Target, the phage gp6-like head-tail connector protein from Acetobacterium: MNDLETTLDKYMDDTYKEMEAITDNESLKMLRDMALGAILYCFKAGIIAESDKCTLIDKINLEYGIKWQYLLKEKALGSSH

Starting binder, a nanobody (VHH): QLQLVETGGGLVKPGGSLRLSCVVSGFTLSDANMAWVRQAPGKELEWVSSILTSLGSTYYEDSVKGRFTISTDNAKNTLYLQMSSLKPEDTAVYYCARDEEDDSATLYWGQGTQVTVSS

The site is helical, centred on target Trp68, Gln69 and Leu72 and bordered by the positive charges of target Lys29, Arg32, Lys73 and Lys75. The nanobody meets it with all three CDR loops and part of its framework. Residues are numbered sequentially along each chain, not by an antibody scheme. All structures and outcomes here are computed predictions, with no laboratory measurement behind them.

## Variant 1

The changes are p.Leu52Ile in CDR2, where leucine rests against target Tyr64 and Trp68, and p.Ala105Tyr in CDR3, where alanine grazes target Lys75. The pair is predicted to bind more weakly than the starting design, which remains the current lead. No reliable pose emerges, and neither change can be singled out.

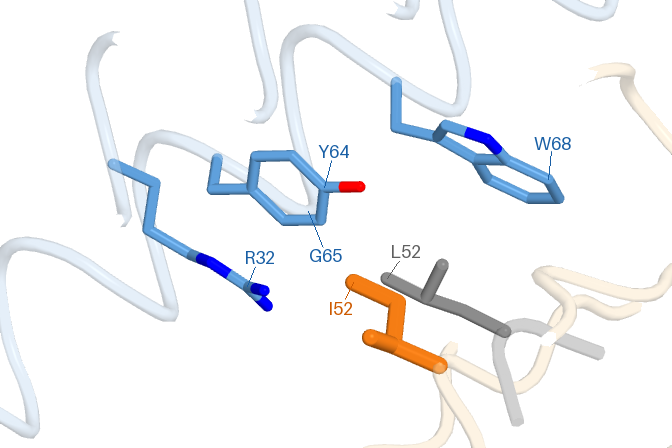
Binder p.Leu52Ile, with the old side chain gray, the new one orange, and target Arg32, Tyr64, Gly65 and Trp68 blue. Dashes in these pictures mark polar contacts in a single prediction; the text counts only contacts that most of the models share.

## Variant 2

Here p.Ala105Tyr, beside target Lys75, joins p.Asn33Ile in CDR1 and p.Tyr59Trp in CDR2. The asparagine touches target Trp68, and the old tyrosine covers target Gly65, Trp68 and Gln69. Together they are expected to hurt. The binder's placement is too uncertain to show why.

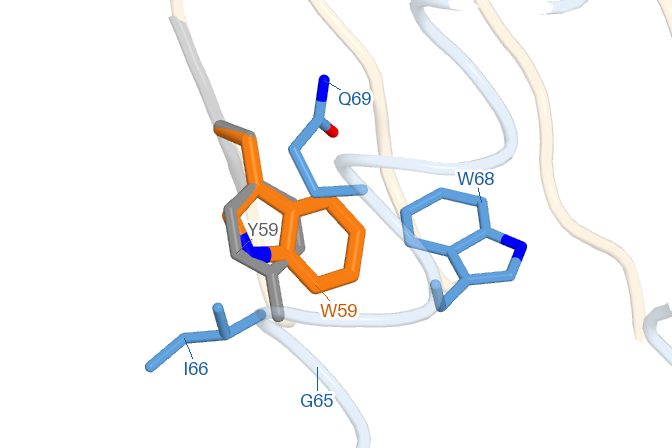
Binder p.Tyr59Trp laid onto the earlier pose, near target Gly65, Trp68 and Gln69.

## Variant 3

This variant pairs p.Tyr59Trp, over target Gly65, Trp68 and Gln69, with p.Thr106Gln in CDR3, where threonine brushes target Lys75. It is predicted to bind more tightly and becomes the current lead. Tryptophan keeps the same partners, while the glutamine makes no lasting contact. The larger ring may better cover the helix surface left open by glycine, though neither change is tested alone.

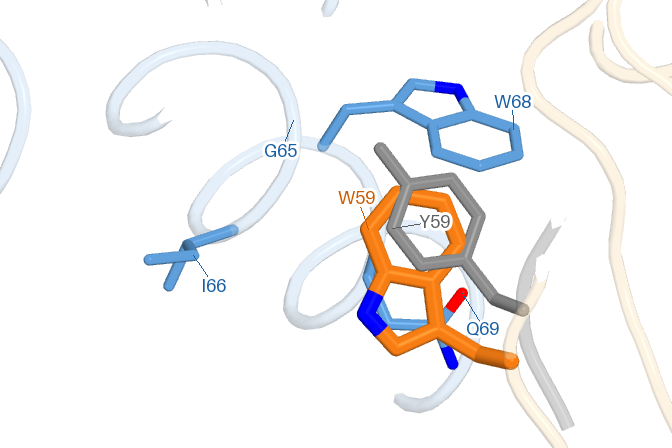
Binder p.Tyr59Trp with target Gly65, Ile66, Trp68 and Gln69.

## Variant 4

In CDR3, p.Asp99Gln replaces an aspartate that hydrogen-bonds to target Asn25 and Trp68, touches Leu72 and forms a salt bridge with Lys75. Predicted binding is much weaker, with no dependable pose. Losing the charge pair plausibly costs too much when the rest of the binder stays as it is.

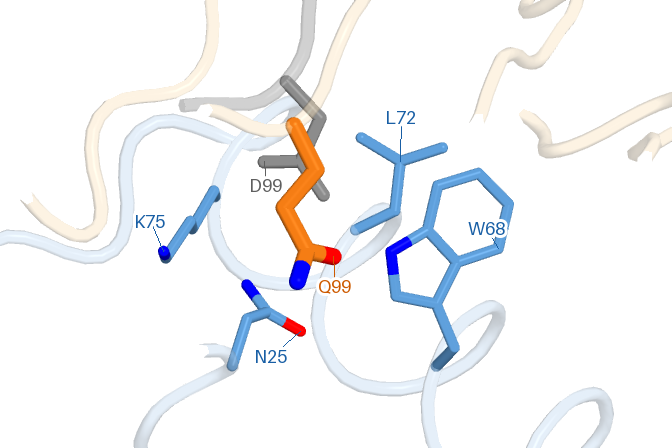
Binder p.Asp99Gln with target Asn25, Trp68, Leu72 and Lys75.

## Variant 5

The same p.Asp99Gln comes with two CDR1 changes: p.Leu29Ser, at a position without steady target contact, and p.Asn33Ile, against target Trp68. The combination is predicted to bind much more tightly, and all three changes enter the current lead.

The pose shifts, and binder Ile33 spans target Trp68, Gln69 and Leu72. Binder Gln99 keeps a hydrogen bond to target Trp68 but lacks the salt bridge. New hydrogen bonds join binder Glu101 to target Tyr64 and the binder Ala105 backbone to target Lys75. Meanwhile, binder Ser50 leaves target Trp68, and the binder Glu100 backbone loses its bond to target Asn25.

Nonpolar packing by isoleucine may support an arrangement that no longer needs the aspartate. Both interface changes appeared in earlier losing variants, so their value seems to depend on context.

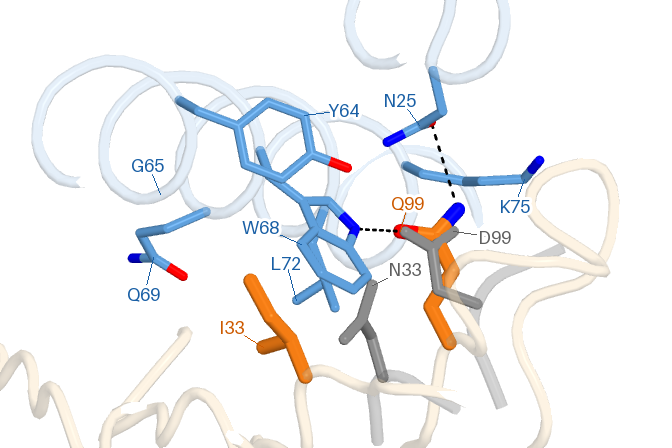
Binder p.Asp99Gln and p.Asn33Ile near target Asn25, Trp68, Gln69, Leu72 and Lys75.

## Variant 6

The CDR2 change p.Ser57Val replaces a serine with no consistent target partner. It is expected to help and is carried forward. Valine just reaches target Leu62, and binder Glu101 gains packing against target Tyr64. So light a touch suggests that the benefit may be partly indirect.

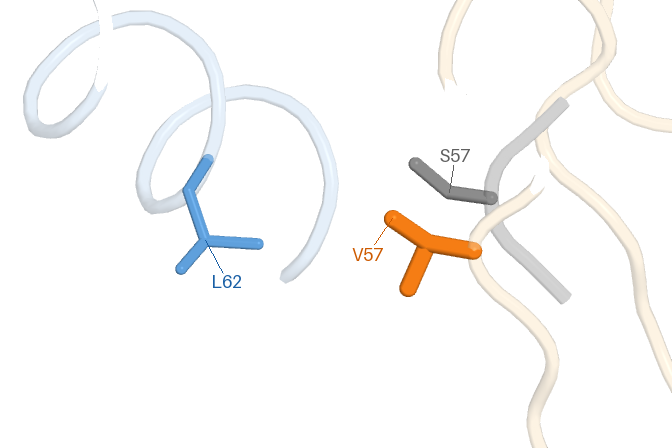
Binder p.Ser57Val with target Leu62.

## Variant 7

With p.Leu107Glu, an acid replaces the CDR3 leucine lying against target Leu72, Lys75 and Ala76. This is expected to hurt badly, and the binder finds no clear placement. Despite the nearby lysine, the patch probably needs nonpolar cover, since burying a carboxylate is costly.

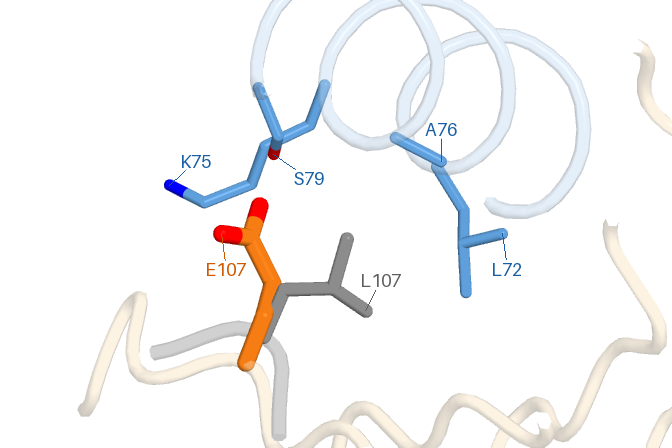
Binder p.Leu107Glu overlaid on the earlier pose, near target Leu72, Lys75 and Ala76.

## Variant 8

The change p.Trp59Leu removes the ring that now covers target Gly65, Ile66 and Gln69. The variant is predicted to bind far more weakly than the current lead. Leucine contacts target Gln69 and Tyr70 instead, and the backbones of binder Ile51 and Val57 gain hydrogen bonds to that glutamine. These apparently cannot replace a broad aromatic face on the helix.

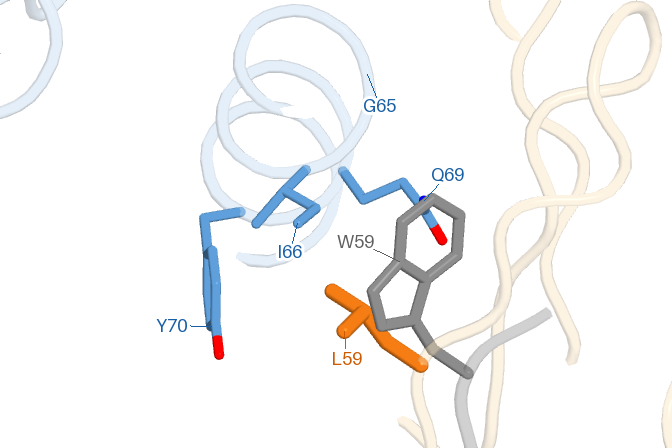
Binder p.Trp59Leu with target Gly65, Ile66, Gln69 and Tyr70.

## Variant 9

This variant combines p.Ala32Lys, p.Glu101Val and p.Asp102Leu. The CDR1 alanine grazes target Trp68. In CDR3, the glutamate lies against target Lys29, Tyr64 and Trp68, hydrogen-bonds to that tyrosine and forms a salt bridge with target Arg32, while the aspartate pairs with target Lys29. Much weaker binding is predicted, without a reliable pose. Removing two acids from a basic patch is a likely cause, though the added lysine could contribute.

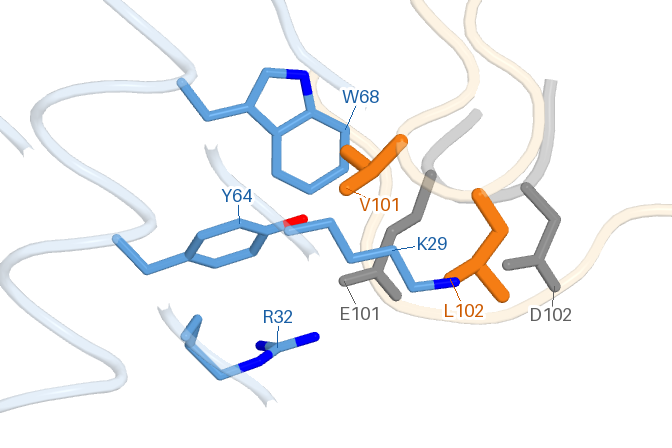
Binder p.Glu101Val and p.Asp102Leu laid onto the earlier pose, near target Lys29, Arg32, Tyr64 and Trp68.

## Variant 10

In CDR3, p.Ser104Arg replaces a serine resting on target Asn25. The change is expected to hurt considerably and leaves the pose unresolved. Arginine may be too bulky here, or its charge may be unwelcome at an already basic site.

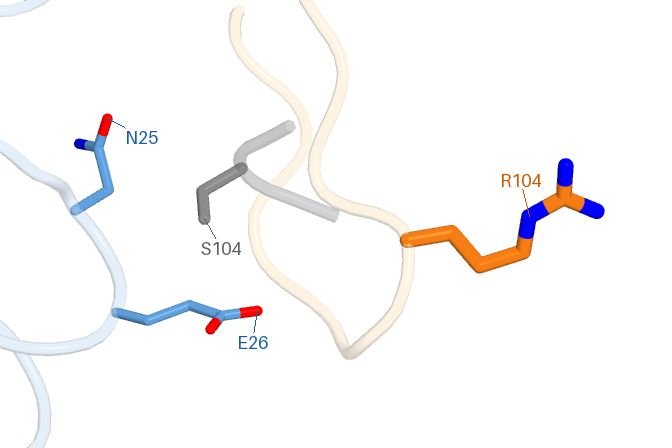
Binder p.Ser104Arg overlaid on the earlier pose, near target Asn25 and Glu26.

## Variant 11

Three changes come together: p.Val57Ile at the light contact with target Leu62, p.Glu101Gln at the salt bridge to target Arg32, and p.Leu107Tyr over target Leu72, Lys75 and Ala76. Predicted binding weakens sharply, and no trustworthy pose results. Lost charge or crowding by the tyrosine could explain this, but the effects cannot be separated.

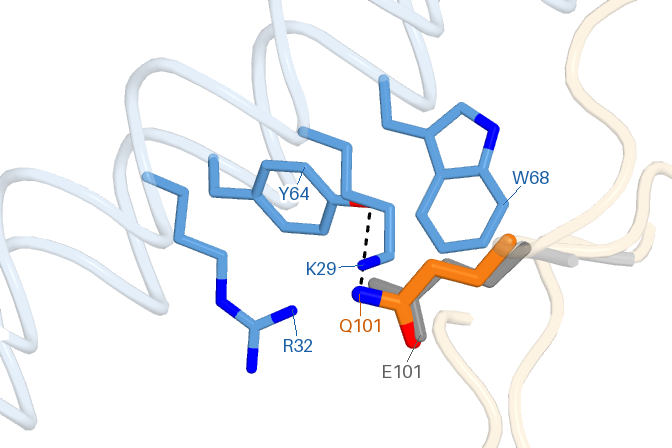
Binder p.Glu101Gln with target Lys29, Arg32, Tyr64 and Trp68.

## Variant 12

Here p.Ile33Arg replaces the isoleucine on target Trp68, Gln69 and Leu72, and p.Glu101Arg replaces the acid paired with target Arg32. The result is predicted to bind far more weakly, with no settled placement. One arginine probably disturbs nonpolar packing, while the other would face like charges.

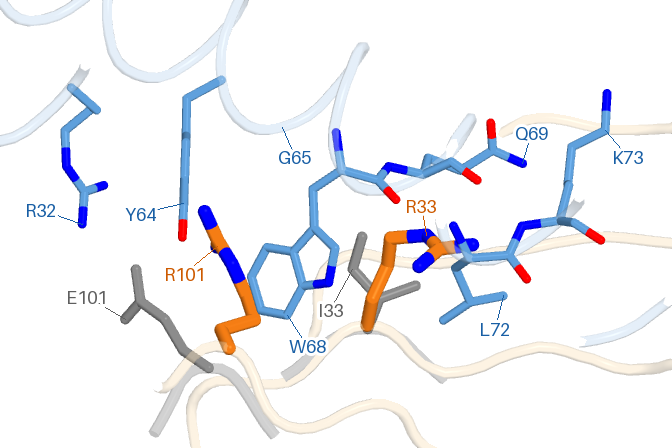
Binder p.Ile33Arg and p.Glu101Arg laid onto the earlier pose, near target Arg32, Tyr64, Trp68, Gln69 and Leu72.

## Variant 13

The changes are p.Ser50Thr, p.Leu52Asn and p.Asp102Ile. The old residues respectively hydrogen-bond to target Gln69, lean on target Trp68 and pair with target Lys29. The set is expected to hurt greatly. No convincing pose is available, but losing both a nonpolar contact and a salt bridge is a plausible reason.

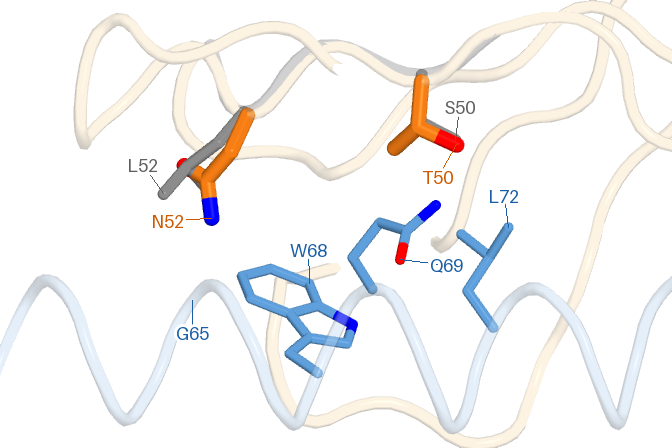
Binder p.Ser50Thr and p.Leu52Asn overlaid on the earlier pose, near target Gly65, Trp68, Gln69 and Leu72.

## Variant 14

This variant makes p.Asp31Phe at a faint contact with target Trp68, p.Ile33Val over target Trp68, Gln69 and Leu72, and p.Ser50Asp at the hydrogen bond to target Gln69. It is predicted to bind much more weakly.

Phenylalanine meets target Tyr64 and Trp68, valine keeps the isoleucine's partners, and the new aspartate adds a salt bridge to target Lys73. The pose shifts, however: binder Trp47 and Leu52 gain contacts, while binder Trp59 loses target Gly65, Ile66 and Gln69. That loss may outweigh all the gains.

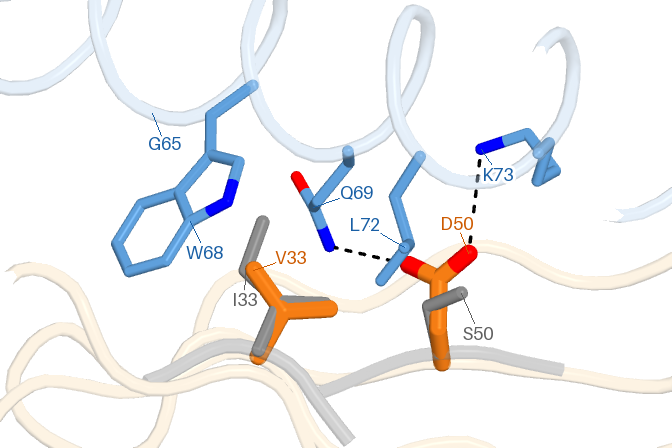
Binder p.Ile33Val and p.Ser50Asp near target Trp68, Gln69, Leu72 and Lys73.

## Variant 15

The reversion p.Ile33Asn, over target Trp68, Gln69 and Leu72, accompanies p.Trp59Met, over target Gly65, Ile66 and Gln69, and p.Ala105Gln, where the backbone bonds to target Lys75. Predicted binding falls well below that of the current lead.

Asparagine keeps its position's partners and adds a hydrogen bond to the target Trp68 backbone, and the bond to target Lys75 survives. Methionine, like leucine before it, sits on target Gln69 and Tyr70. Despite added contacts from binder Ala35, Ser50 and Leu52, reduced nonpolar coverage may be decisive.

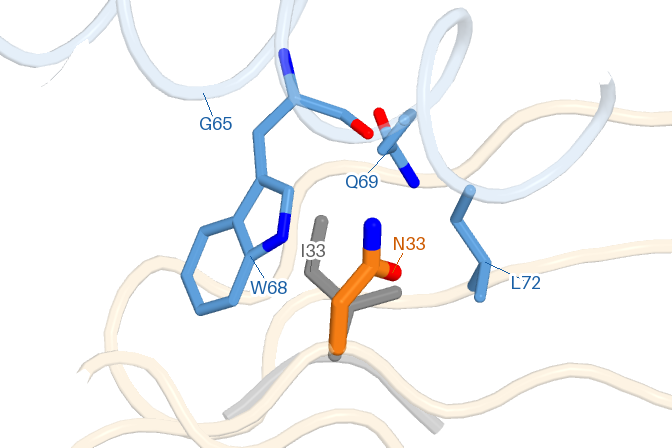
Binder p.Ile33Asn with target Gly65, Trp68, Gln69 and Leu72.

## Variant 16

Here p.Ile33Asn and p.Trp59Tyr restore starting residues at the contacts around target Gln69, and p.Ala105Asp alters the residue bonded to target Lys75. They are expected to hurt substantially, and the pose is uncertain. Poorer central packing is one possible cause, and the aspartate's own effect is unknown.

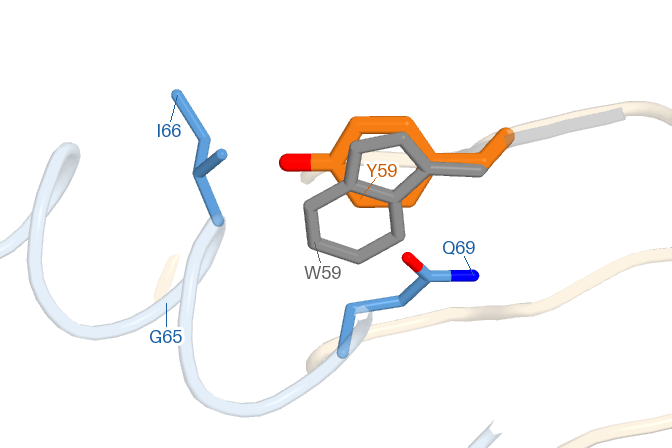
Binder p.Trp59Tyr laid onto the earlier pose, near target Gly65, Ile66 and Gln69.

## Variant 17

On its own, p.Ala32Arg replaces the binder alanine that skims target Trp68. Far weaker binding is predicted, with no reliable placement. The position may have little room for a larger side chain, whatever its charge.

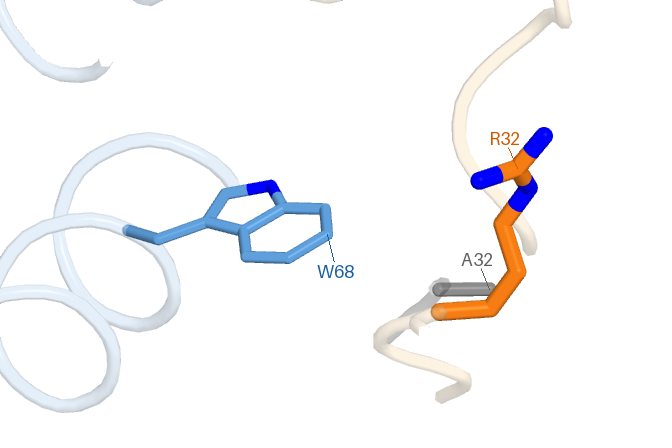
Binder p.Ala32Arg overlaid on the earlier pose, near target Trp68.

## Variant 18

The reversions p.Ile33Asn and p.Trp59Tyr, both beside target Gln69, now join p.Gln99Leu, where glutamine hydrogen-bonds to target Asn25 and Trp68 in the current lead. The trio is expected to hurt severely and yields no clear pose. Leucine's side chain cannot make those bonds, which may compound poorer packing.

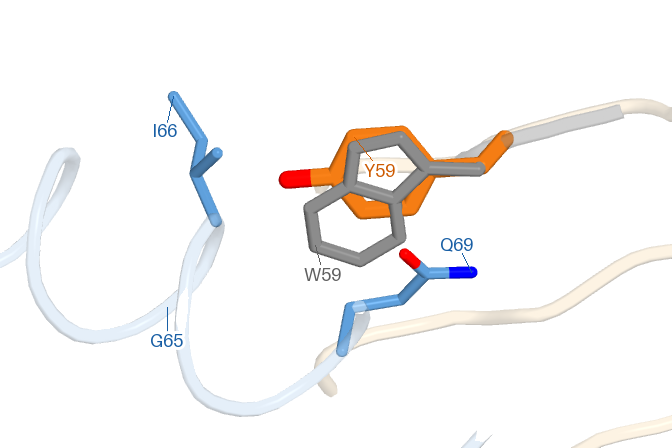
Binder p.Trp59Tyr superimposed on the earlier pose, near target Gly65, Ile66 and Gln69.

## Variant 19

The change p.Ala32Val modestly enlarges the binder residue at the edge of target Trp68. It is predicted to bind much more weakly, and the pose is unresolved. Since valine and arginine both fare poorly, limited space or an altered CDR1 shape seems likelier than charge alone.

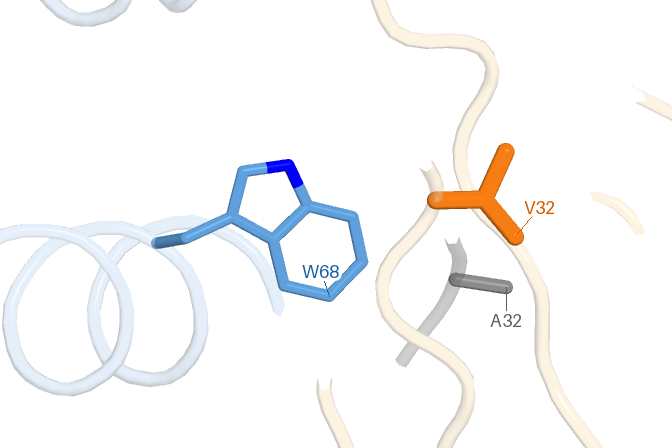
Binder p.Ala32Val with target Trp68.

## What the target wants

The best design overall is variant 6, predicted to bind much more tightly than the start. It carries p.Leu29Ser, p.Asn33Ile, p.Ser57Val, p.Tyr59Trp, p.Asp99Gln and p.Thr106Gln.

Its sequence: QLQLVETGGGLVKPGGSLRLSCVVSGFTSSDAIMAWVRQAPGKELEWVSSILTSLGVTWYEDSVKGRFTISTDNAKNTLYLQMSSLKPEDTAVYYCARQEEDDSAQLYWGQGTQVTVSS

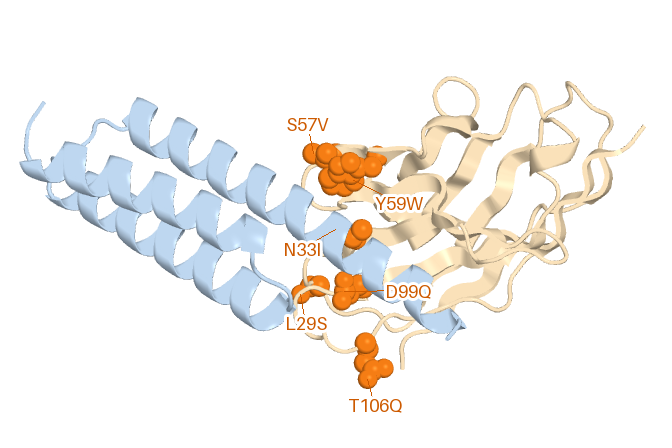
The final complex, with the target pale blue, the binder pale orange and side chains that differ from the start as orange spheres.

The predictions favor a nonpolar core on the binder: a broad aromatic at 59 over target Gly65, Ile66 and Gln69, isoleucine at 33 against target Trp68 and Leu72, and leucine at 107 on target Leu72, Lys75 and Ala76. Binder Leu52 adds cover on target Trp68, and valine is preferred to serine at binder position 57.

Around that core, they favor acids at binder positions 101 and 102, facing target Arg32 and Lys29, although this evidence comes from combined changes. Binder Gln99 supplies hydrogen bonds to target Asn25 and Trp68, but is favored only alongside p.Leu29Ser and p.Asn33Ile.

On the binder, the predictions argue against enlarging Ala32, placing arginine at 104 or an acid at 107, and trading the packing of Trp59 for extra polar contacts.